Nanobody recognition of a polymerase nucleotidyl transferase domain

The starting design was a 119-residue nanobody modelled against a polymerase nucleotidyl transferase domain-containing protein from Candidatus Marsarchaeota. All structures, and every verdict on whether a change helped, hurt or maintained binding, came from computation rather than measurement.

Target sequence: MEPLRTLKTLKAWRSLVDTIKTELKEHFEEMYVYGSVLTGRLTGSSDIDVILVCTNCNVTQAKIMAYQIIEKKIGYENSLLFDITVIKYENKHKPPYLWLLKGAQRIF

Starting nanobody: QVQLQESGGGLVQPGGSLRLSCAASGFTFKKSADSWVRQAPGEGREWVSTIITPIDKDIYADSVKGRFTIARDNVKNTLYLLMDSLKSDDTAVYYCARQDIKDPDNEYWGQGTQVTVSS

Predicted starting complex, target first:
């Protein structure tokens, strides 16, 4: 994996997110991006950290489905840049998500 | 086997300082919220501070902001709480907790360390 190509792609993370968000919205109530893509402190080992919120789901199966959607929309290599976490709605108002999400960028 | 162990508590005068440590072992997940939570006698648990790993975002309760500092030593796998300007209201048992960001039900707690601020 070439670190310079990966870094260039990470800097364009908003374009990747815009491509995947419409189909993800059909299955999840909210989507947030957090972490190093927002601070701009990127390395070749950085990723695009995402939290997806569901109400009545199996979080493990929902995570698998999210990765399948991402891979379909932006390809396998780009999908590897995403680190997906699924939480239930009830947990967004509890630590640690209560505080983590205050610093996150809400996508939908 | 997963373990969190707090240390560094004790008796201190108002205005004094303490450093609490929380040694972590056996954890496999990389992205966590590491927190300090305290409980005074007869009271519920009160959140004190959280650090989000690996982004190292640190967040504090208003009651301790400016006086306490949370830090993590990745080499020693140890969480710290540096407490300055201690007040009698800071008297409590202090617990560390580690929570897997990727699975919120995957949460671990230490046994606690007593901090007593008394003149």
């Amino acid at each position: 994996m070439e670190p310079l190509r990966t870094l260039k792609t990470l800097k364009a993370w908003r374009s990747l997110v815009d491509t995947i968000k419409t189909e993800l919205k059909e299955h999840f109530e909210e989507m947030y991006v957090y972490g190093s893509v927002l601070t701009g402190r990127l390395t070749g080992s950085s990723d695009i950290d995402v939290i997806l919120v569901c109400t009545n789901c199996n979080v493990t199966q929902a995570k698998i489905m999210a990765y399948q959607i991402i891979e379909k929309k932006i390809g396998y290599e780009n999908s590897l840049l995403f680190d997906i976490t699924v939480i239930k709605y009830e947990n967004k108002h509890k630590p640690p998500y209560l505080w983590l999400l205050k610093g996150a960028q809400r996508i939908f | 086997q997963v373990q969190l162990q707090e240390s560094g508590g004790g008796l201190v005068q108002p205005g004094g300082s303490l450093r609490l440590s929380c040694a972590a072992s056996g954890f496999t997940f990389k992205k966590s919220a590491d927190s300090w939570v305290r409980q005074a006698p007869g009271e519920g648990r009160e959140w004190v501070s959280t650090i989000i790993t690996p982004i190292d975002k640190d967040i504090y309760a208003d009651s301790v902001k400016g006086r306490f500092t949370i830090a993590r030593d990745n080499v020693k796998n140890t969480l710290y709480l540096l407490m300055d300007s201690l007040k009698s209201d800071d008297t409590a048992v202090y617990y560390c907790a580690r929570q897997d960001i990727k699975d919120p039900d995957n949460e671990y707690w230490g046994q606690g360390t007593q901090v007593t601020v008394s003149s």

Numbering is sequential along each chain and follows no antibody scheme. The nanobody covered two kinds of surface. On the acidic one, its CDR1 residue Lys31 formed salt bridges with target Asp47, Asp49 and Asp83. Its CDR3 residue Lys102 also paired with Asp83, while lying near the like charge of target Lys63.

The other surface was largely nonpolar. Target Trp99 lay against the binder's framework Trp47 and CDR2 residues Thr50 and Ile59. Target Pro96 met binder Ala33 and Gln99, and target Leu100 met binder Ile52 and Ile101. Target Tyr97 made a backbone hydrogen bond with Ile101 and supported binder Pro104. Each mutant was built on and compared with the working design, meaning the best sequence up to that point.

1. The CDR2 mutant I55A/K57E/I59Y ranked higher than the start. Ile55 had only grazed target Tyr34 and Gly35, whereas Ala55 settled against Gly35 and made a backbone hydrogen bond to target Arg41. Glu57 lightly approached target Leu38, Thr39 and Gly103, where lysine had found no steady partner. Tyr59 exchanged isoleucine's contact with target Trp99 for packing and a hydrogen bond at the Gly103 backbone. Elsewhere, binder Gln99 bonded to the target Pro95 backbone, and Ile101 reached Tyr34. The changes could not be credited separately, and all three entered the working design.

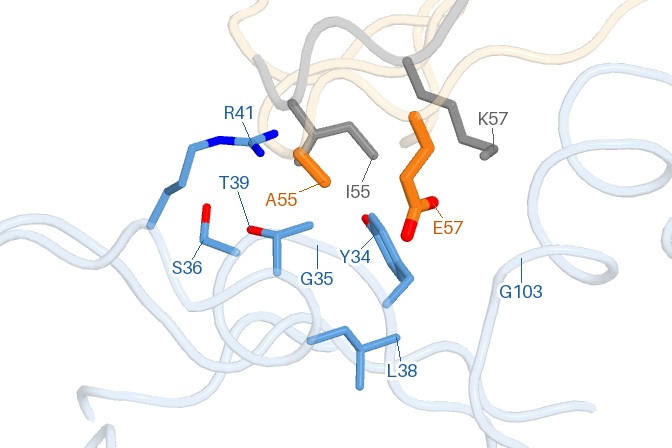
I55A and K57E near target Gly35, Thr39 and Arg41, with old side chains in gray, new ones in orange and target residues in blue. The close-ups each come from a single predicted structure, whose polar contacts are dashed; some don't hold up in repeat predictions, and the text doesn't count them.

2. S35D/P54S/P104S was expected to be a weaker binder and was set aside. Binder position 35 stayed at the fringe of target Trp99, position 54 remained marginal near target Ser36, and Ser104 rested on target Tyr97 as proline had. These similar contacts did not explain the decline. Removing two prolines may have loosened the loops, or the new charge may have been poorly accommodated.

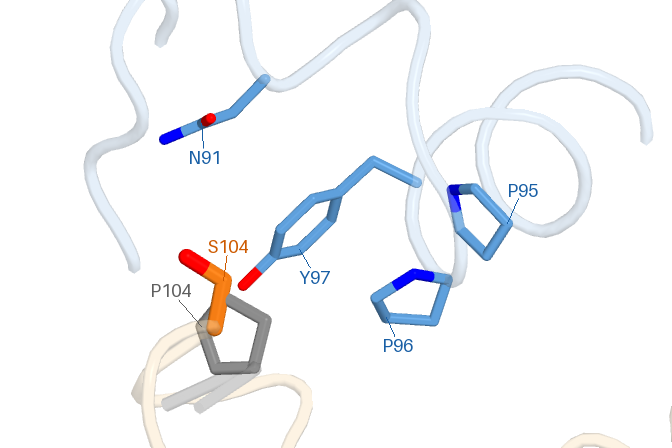
P104S beside target Asn91, Pro95, Pro96 and Tyr97.

3. T50I/A55N/Y59S was predicted to be tolerated, but offered no advantage and was not adopted. Ile50 added target Pro96 to threonine's contact with Trp99. Asn55 stayed against target Gly35 without the bond to Arg41, and Ser59 left target Gly103 for Trp99. Gains and losses within CDR2 may have cancelled.

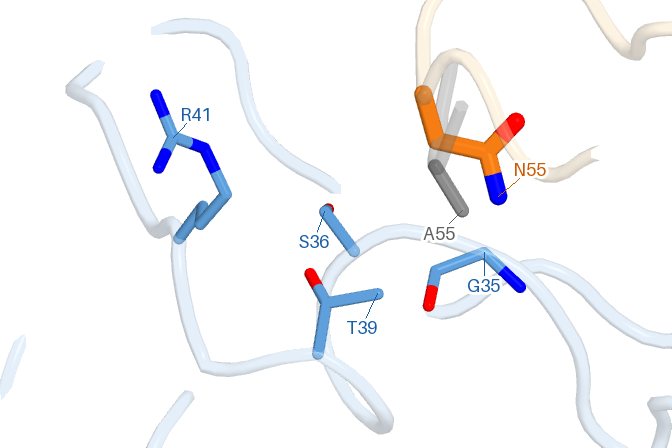
A55N with target Gly35, Ser36, Thr39 and Arg41.

4. By the model, A55L/I101F/P104V was far less likely to bind. In the working design, Ala55 had engaged target Gly35 and Arg41, Ile101 had lain against Tyr34 and Leu100, and Pro104 against Tyr97. The mutant could not be placed reliably on the target, so its contacts were unknown. Crowding by larger side chains was plausible, though no single change could be blamed, and none was kept.

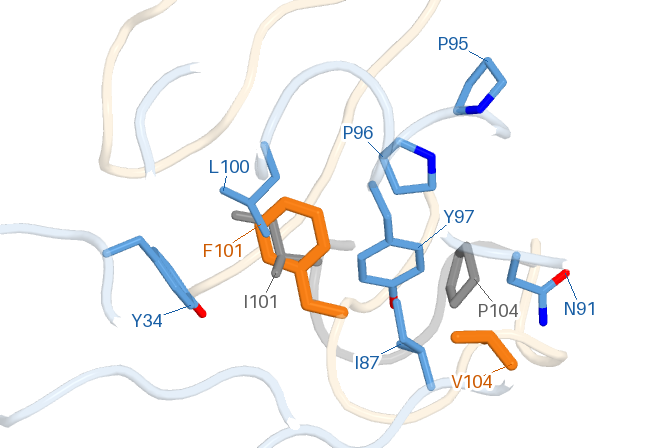
I101F and P104V among target Tyr34, Pro96, Tyr97 and Leu100.

5. A33I, a lone change in CDR1, ranked far lower and was dropped. Alanine had made only glancing contact with target Pro96, yet with isoleucine the model found no convincing arrangement of the complex. A lightly contacting residue can still occupy a tight space, and this position probably lacked room for a branched side chain.

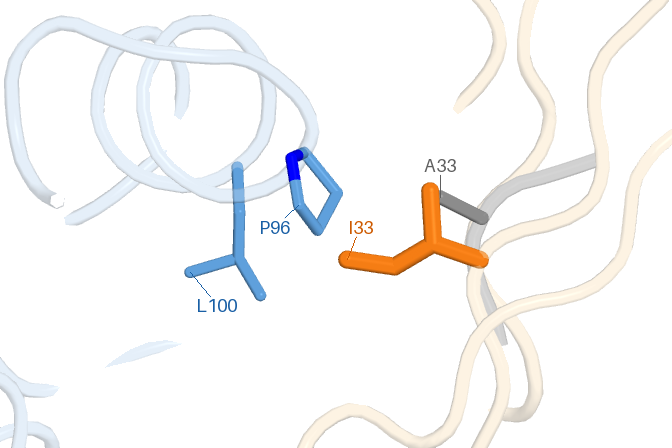
A33I next to target Pro96 and Leu100.

6. A weaker binder was predicted for A55L/E57H/P104L, leaving the working design unchanged. Leu55 covered target Tyr34 and Gly35 but lost the bond to Arg41. His57 engaged target Leu38 and Thr39 more closely than glutamate had and bonded to the Gly35 backbone. Leu104 spread from target Tyr97 onto Asn91 and Pro96, and binder Tyr59 gained contacts too, although Lys31 lost its packing against target Asp83. The broader interface apparently did not repay the cost of these changes.

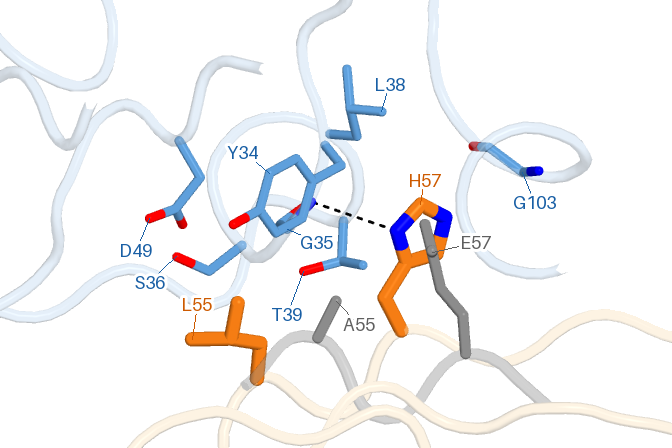
E57H and A55L alongside target Tyr34, Gly35, Leu38 and Thr39.

7. Y59M ranked about level with the working design and was not retained. Methionine gave up tyrosine's packing and hydrogen bond at target Gly103, merely brushing that residue and target Trp99, Leu100 and Lys102. This suggested that the hydrogen bond contributed little overall, as often happens when water can satisfy the same groups.

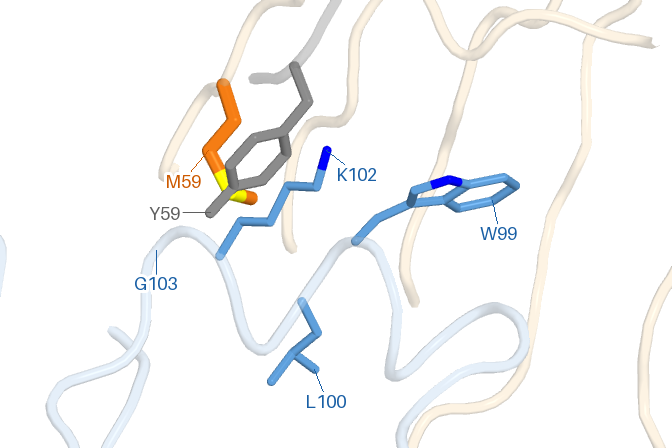
Y59M facing target Trp99, Leu100, Lys102 and Gly103.

8. Y59I, which restored the starting residue, was predicted to be advantageous. In place of tyrosine's bond to the Gly103 backbone, isoleucine fitted against target Leu100, Lys102 and Gly103. Its compact, branched shape probably suited this helical surface better than an aromatic ring or flexible methionine. Binder Lys31 again lost its packing against target Asp83, so that contact seemed dispensable. The working design now differed from the start by I55A/K57E.

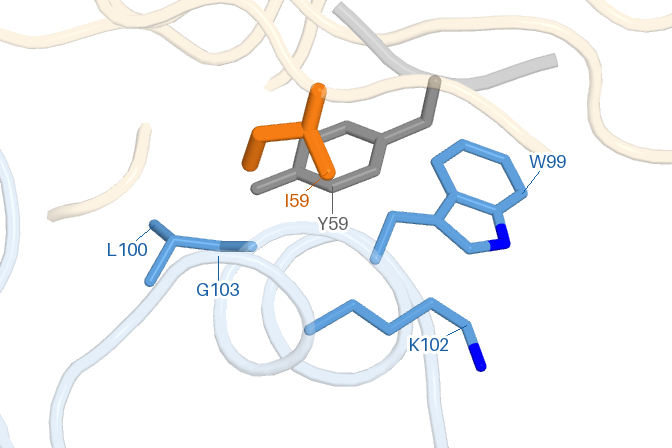
Y59I facing target Trp99, Leu100, Lys102 and Gly103.

9. The model rated A55P/D56W/E57Q less likely to bind, and it was discarded. Pro55 kept alanine's contacts, by now target Gly35 and Ser36, and added Asp49. Gln57 preserved glutamate's hydrogen bond to the Gly35 backbone and added one to that of target Gly103. Trp56 leaned on target Arg41 but lacked the backbone hydrogen bond made by Asp56. That loss, or the removal of two negative charges near an arginine, may have outweighed the additions.

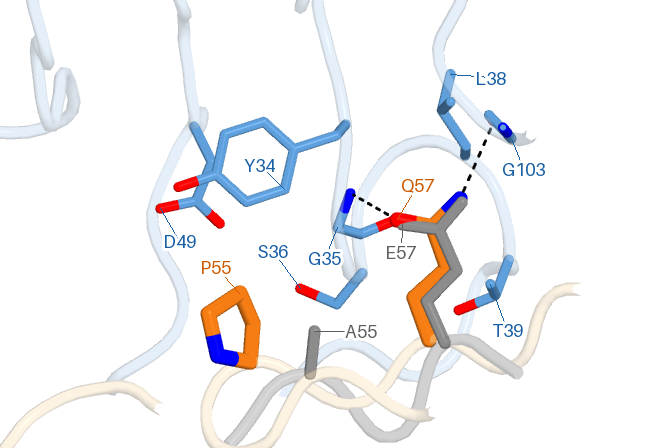
E57Q and A55P near target Gly35, Ser36, Thr39, Asp49 and Gly103.

10. The reversion E57K ranked lower, so glutamate stayed. Glu57 had bonded to the target Gly35 backbone and lain against Thr39, whereas lysine held no lasting contact. Its neighbors shifted as well: Ala55 left target Ser36, and Asp56 traded its backbone bond to Arg41 for a salt bridge. This mutant isolated a benefit of glutamate over lysine, probably in seating CDR2 against the target.

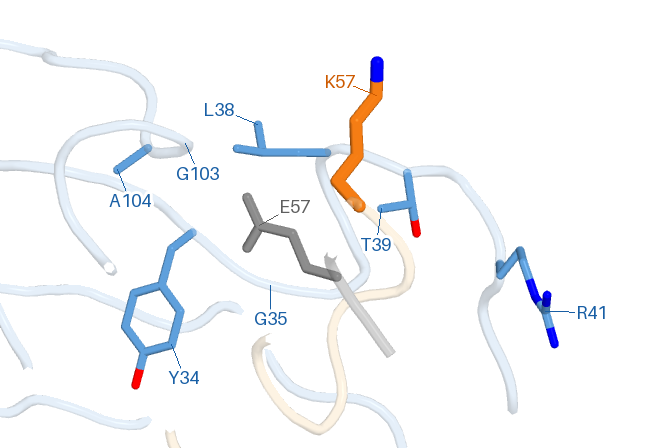
E57K with target Gly35, Leu38, Thr39 and Arg41.

11. Q99H, in CDR3, was expected to be a far stronger binder and became the working design. Glutamine had contacted target Pro95 and Pro96. Histidine kept both and reached target Trp99, which also gained a contact with the binder's framework Trp109. A flat ring plausibly complemented this cluster of proline and indole rings better than a flexible amide did.

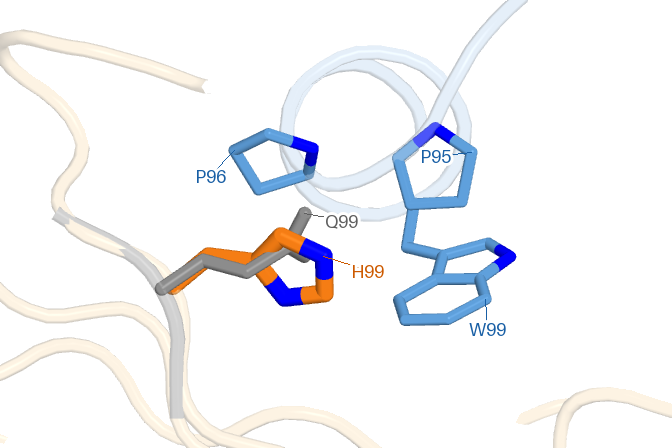
Q99H beside target Pro95, Pro96 and Trp99.

12. On its own, T50I was predicted to be severely damaging and was rejected. Threonine had by now only skimmed target Trp99. Isoleucine pressed against it, while binder Trp109 lost Trp99 and Ile59 lost target Lys102. The extra bulk may have disturbed the surrounding fit. Because the same change was tolerated within mutant 3, its cost apparently depended on other binder residues, perhaps those at 59 and 99.

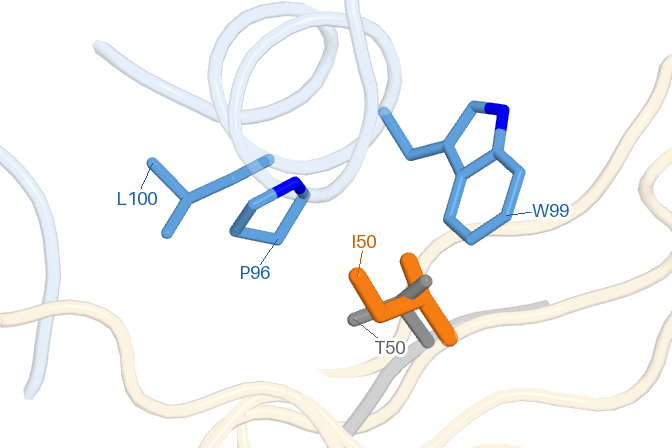
T50I near target Pro96, Trp99 and Leu100.

13. With I52R, the design ranked far lower, and isoleucine was kept. Arginine occupied the same CDR2 site against target Tyr34 and Leu100. Binder Ala33 gained contact with Leu100, while Ile59 parted from target Lys102. Such modest shifts hardly accounted for the drop, and a likelier cause was the cost of drawing a charged group out of water into nonpolar surroundings.

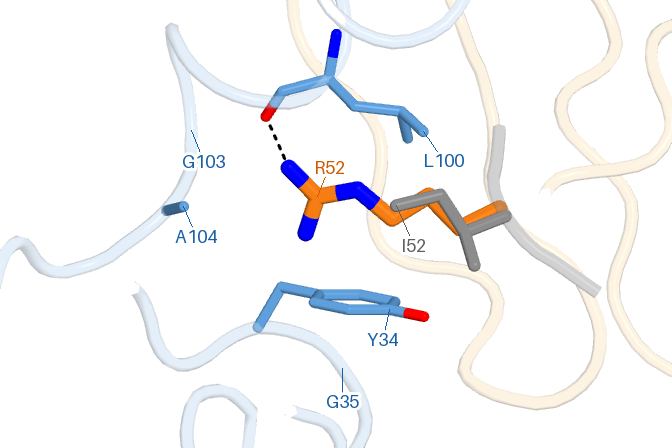
I52R among target Tyr34, Gly35, Leu100 and Gly103.

14. I59W/D100M/P104L was much less likely to bind, according to the model, and went no further. Trp59 kept isoleucine's partners and added packing and a backbone hydrogen bond at target Trp99. In CDR3, Met100 lost aspartate's faint contacts with target Pro96 and Tyr97, while Leu104 remained on Tyr97. The contacts gave no clear reason for so large a loss, though strain around the tryptophan or an altered CDR3 shape was possible.

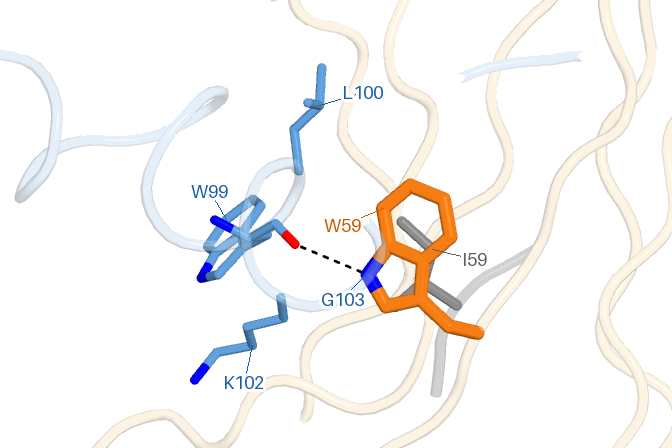
I59W against target Trp99, Leu100, Lys102 and Gly103.

15. I101M was expected to give a far weaker binder and was not carried forward. Methionine reproduced isoleucine's contacts with target Tyr34 and Leu100 and its backbone bond to Tyr97. The differences lay farther away. Despite gains that included a salt bridge from binder Asp58 to target Arg41, Lys31 lost its bridge to target Asp47, Ala55 left target Ser36, and binder Lys102 lost a hydrogen bond to the target Ile84 backbone. The stiffer isoleucine may have helped align these polar contacts.

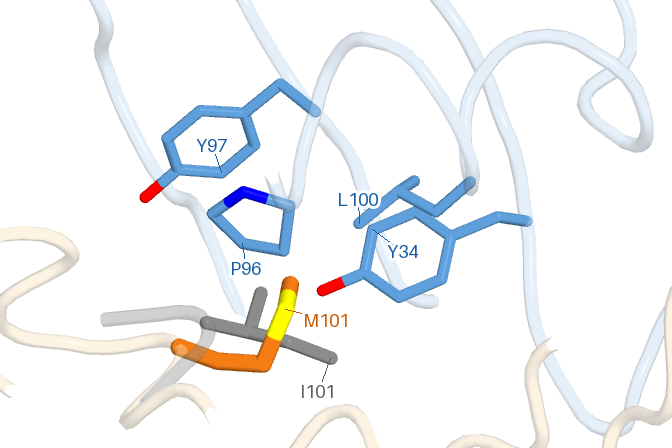
I101M with target Tyr34, Pro96, Tyr97 and Leu100.

16. H99F was predicted to be neutral, and histidine remained in place. Phenylalanine met the same target residues, Pro95, Pro96 and Trp99, supporting the inference that ring shape mattered more than histidine's polar atoms. Binder Lys31 regained packing against target Asp83, and Trp109 lost its contact with Trp99 at no evident net cost.

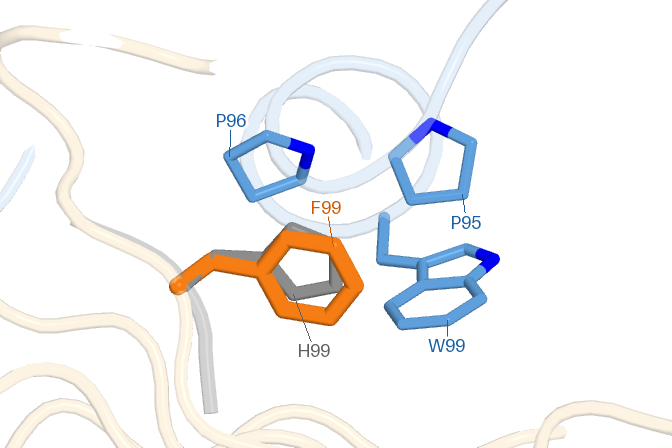
H99F beside target Pro95, Pro96 and Trp99.

The best design overall was mutant 11, which carried I55A/K57E/Q99H relative to the start. It ranked far higher than the starting nanobody, and its interface was predicted with confidence.

Final nanobody: QVQLQESGGGLVQPGGSLRLSCAASGFTFKKSADSWVRQAPGEGREWVSTIITPADEDIYADSVKGRFTIARDNVKNTLYLLMDSLKSDDTAVYYCARHDIKDPDNEYWGQGTQVTVSS

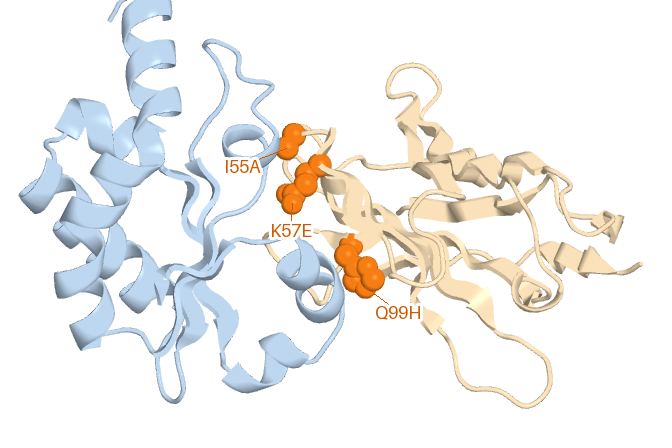
The whole final complex, with the target in pale blue, the binder in pale orange and side chains that differ from the start as orange spheres.

Taken together, the predictions favored a closely fitted nonpolar core with polar contacts on either side. The core called for an aromatic ring, histidine or phenylalanine, at binder position 99 against target Pro95, Pro96 and Trp99, with binder Ser35, Val37 and Trp47 also lining that tryptophan. Around target Leu100, isoleucine was the preferred residue among those tried at binder positions 52, 59 and 101. Near target Gly35, Thr39 and Arg41, the favored CDR2 carried Glu57 together with Ala55 and Asp56, although the latter two were never tested alone. Binder Lys31 and Lys102 supplied positive charge to the target's aspartates, but neither was varied.

The predictions disfavored branched bulk at binder position 33, arginine at 52, lysine at 57, methionine at 101 and, in the final setting, isoleucine at 50. Every mutant that replaced Pro104 also ranked lower, though always alongside other changes. Added contacts alone were a poor guide: the model preferred side chains that fitted their own site while leaving the rest of the interface seated.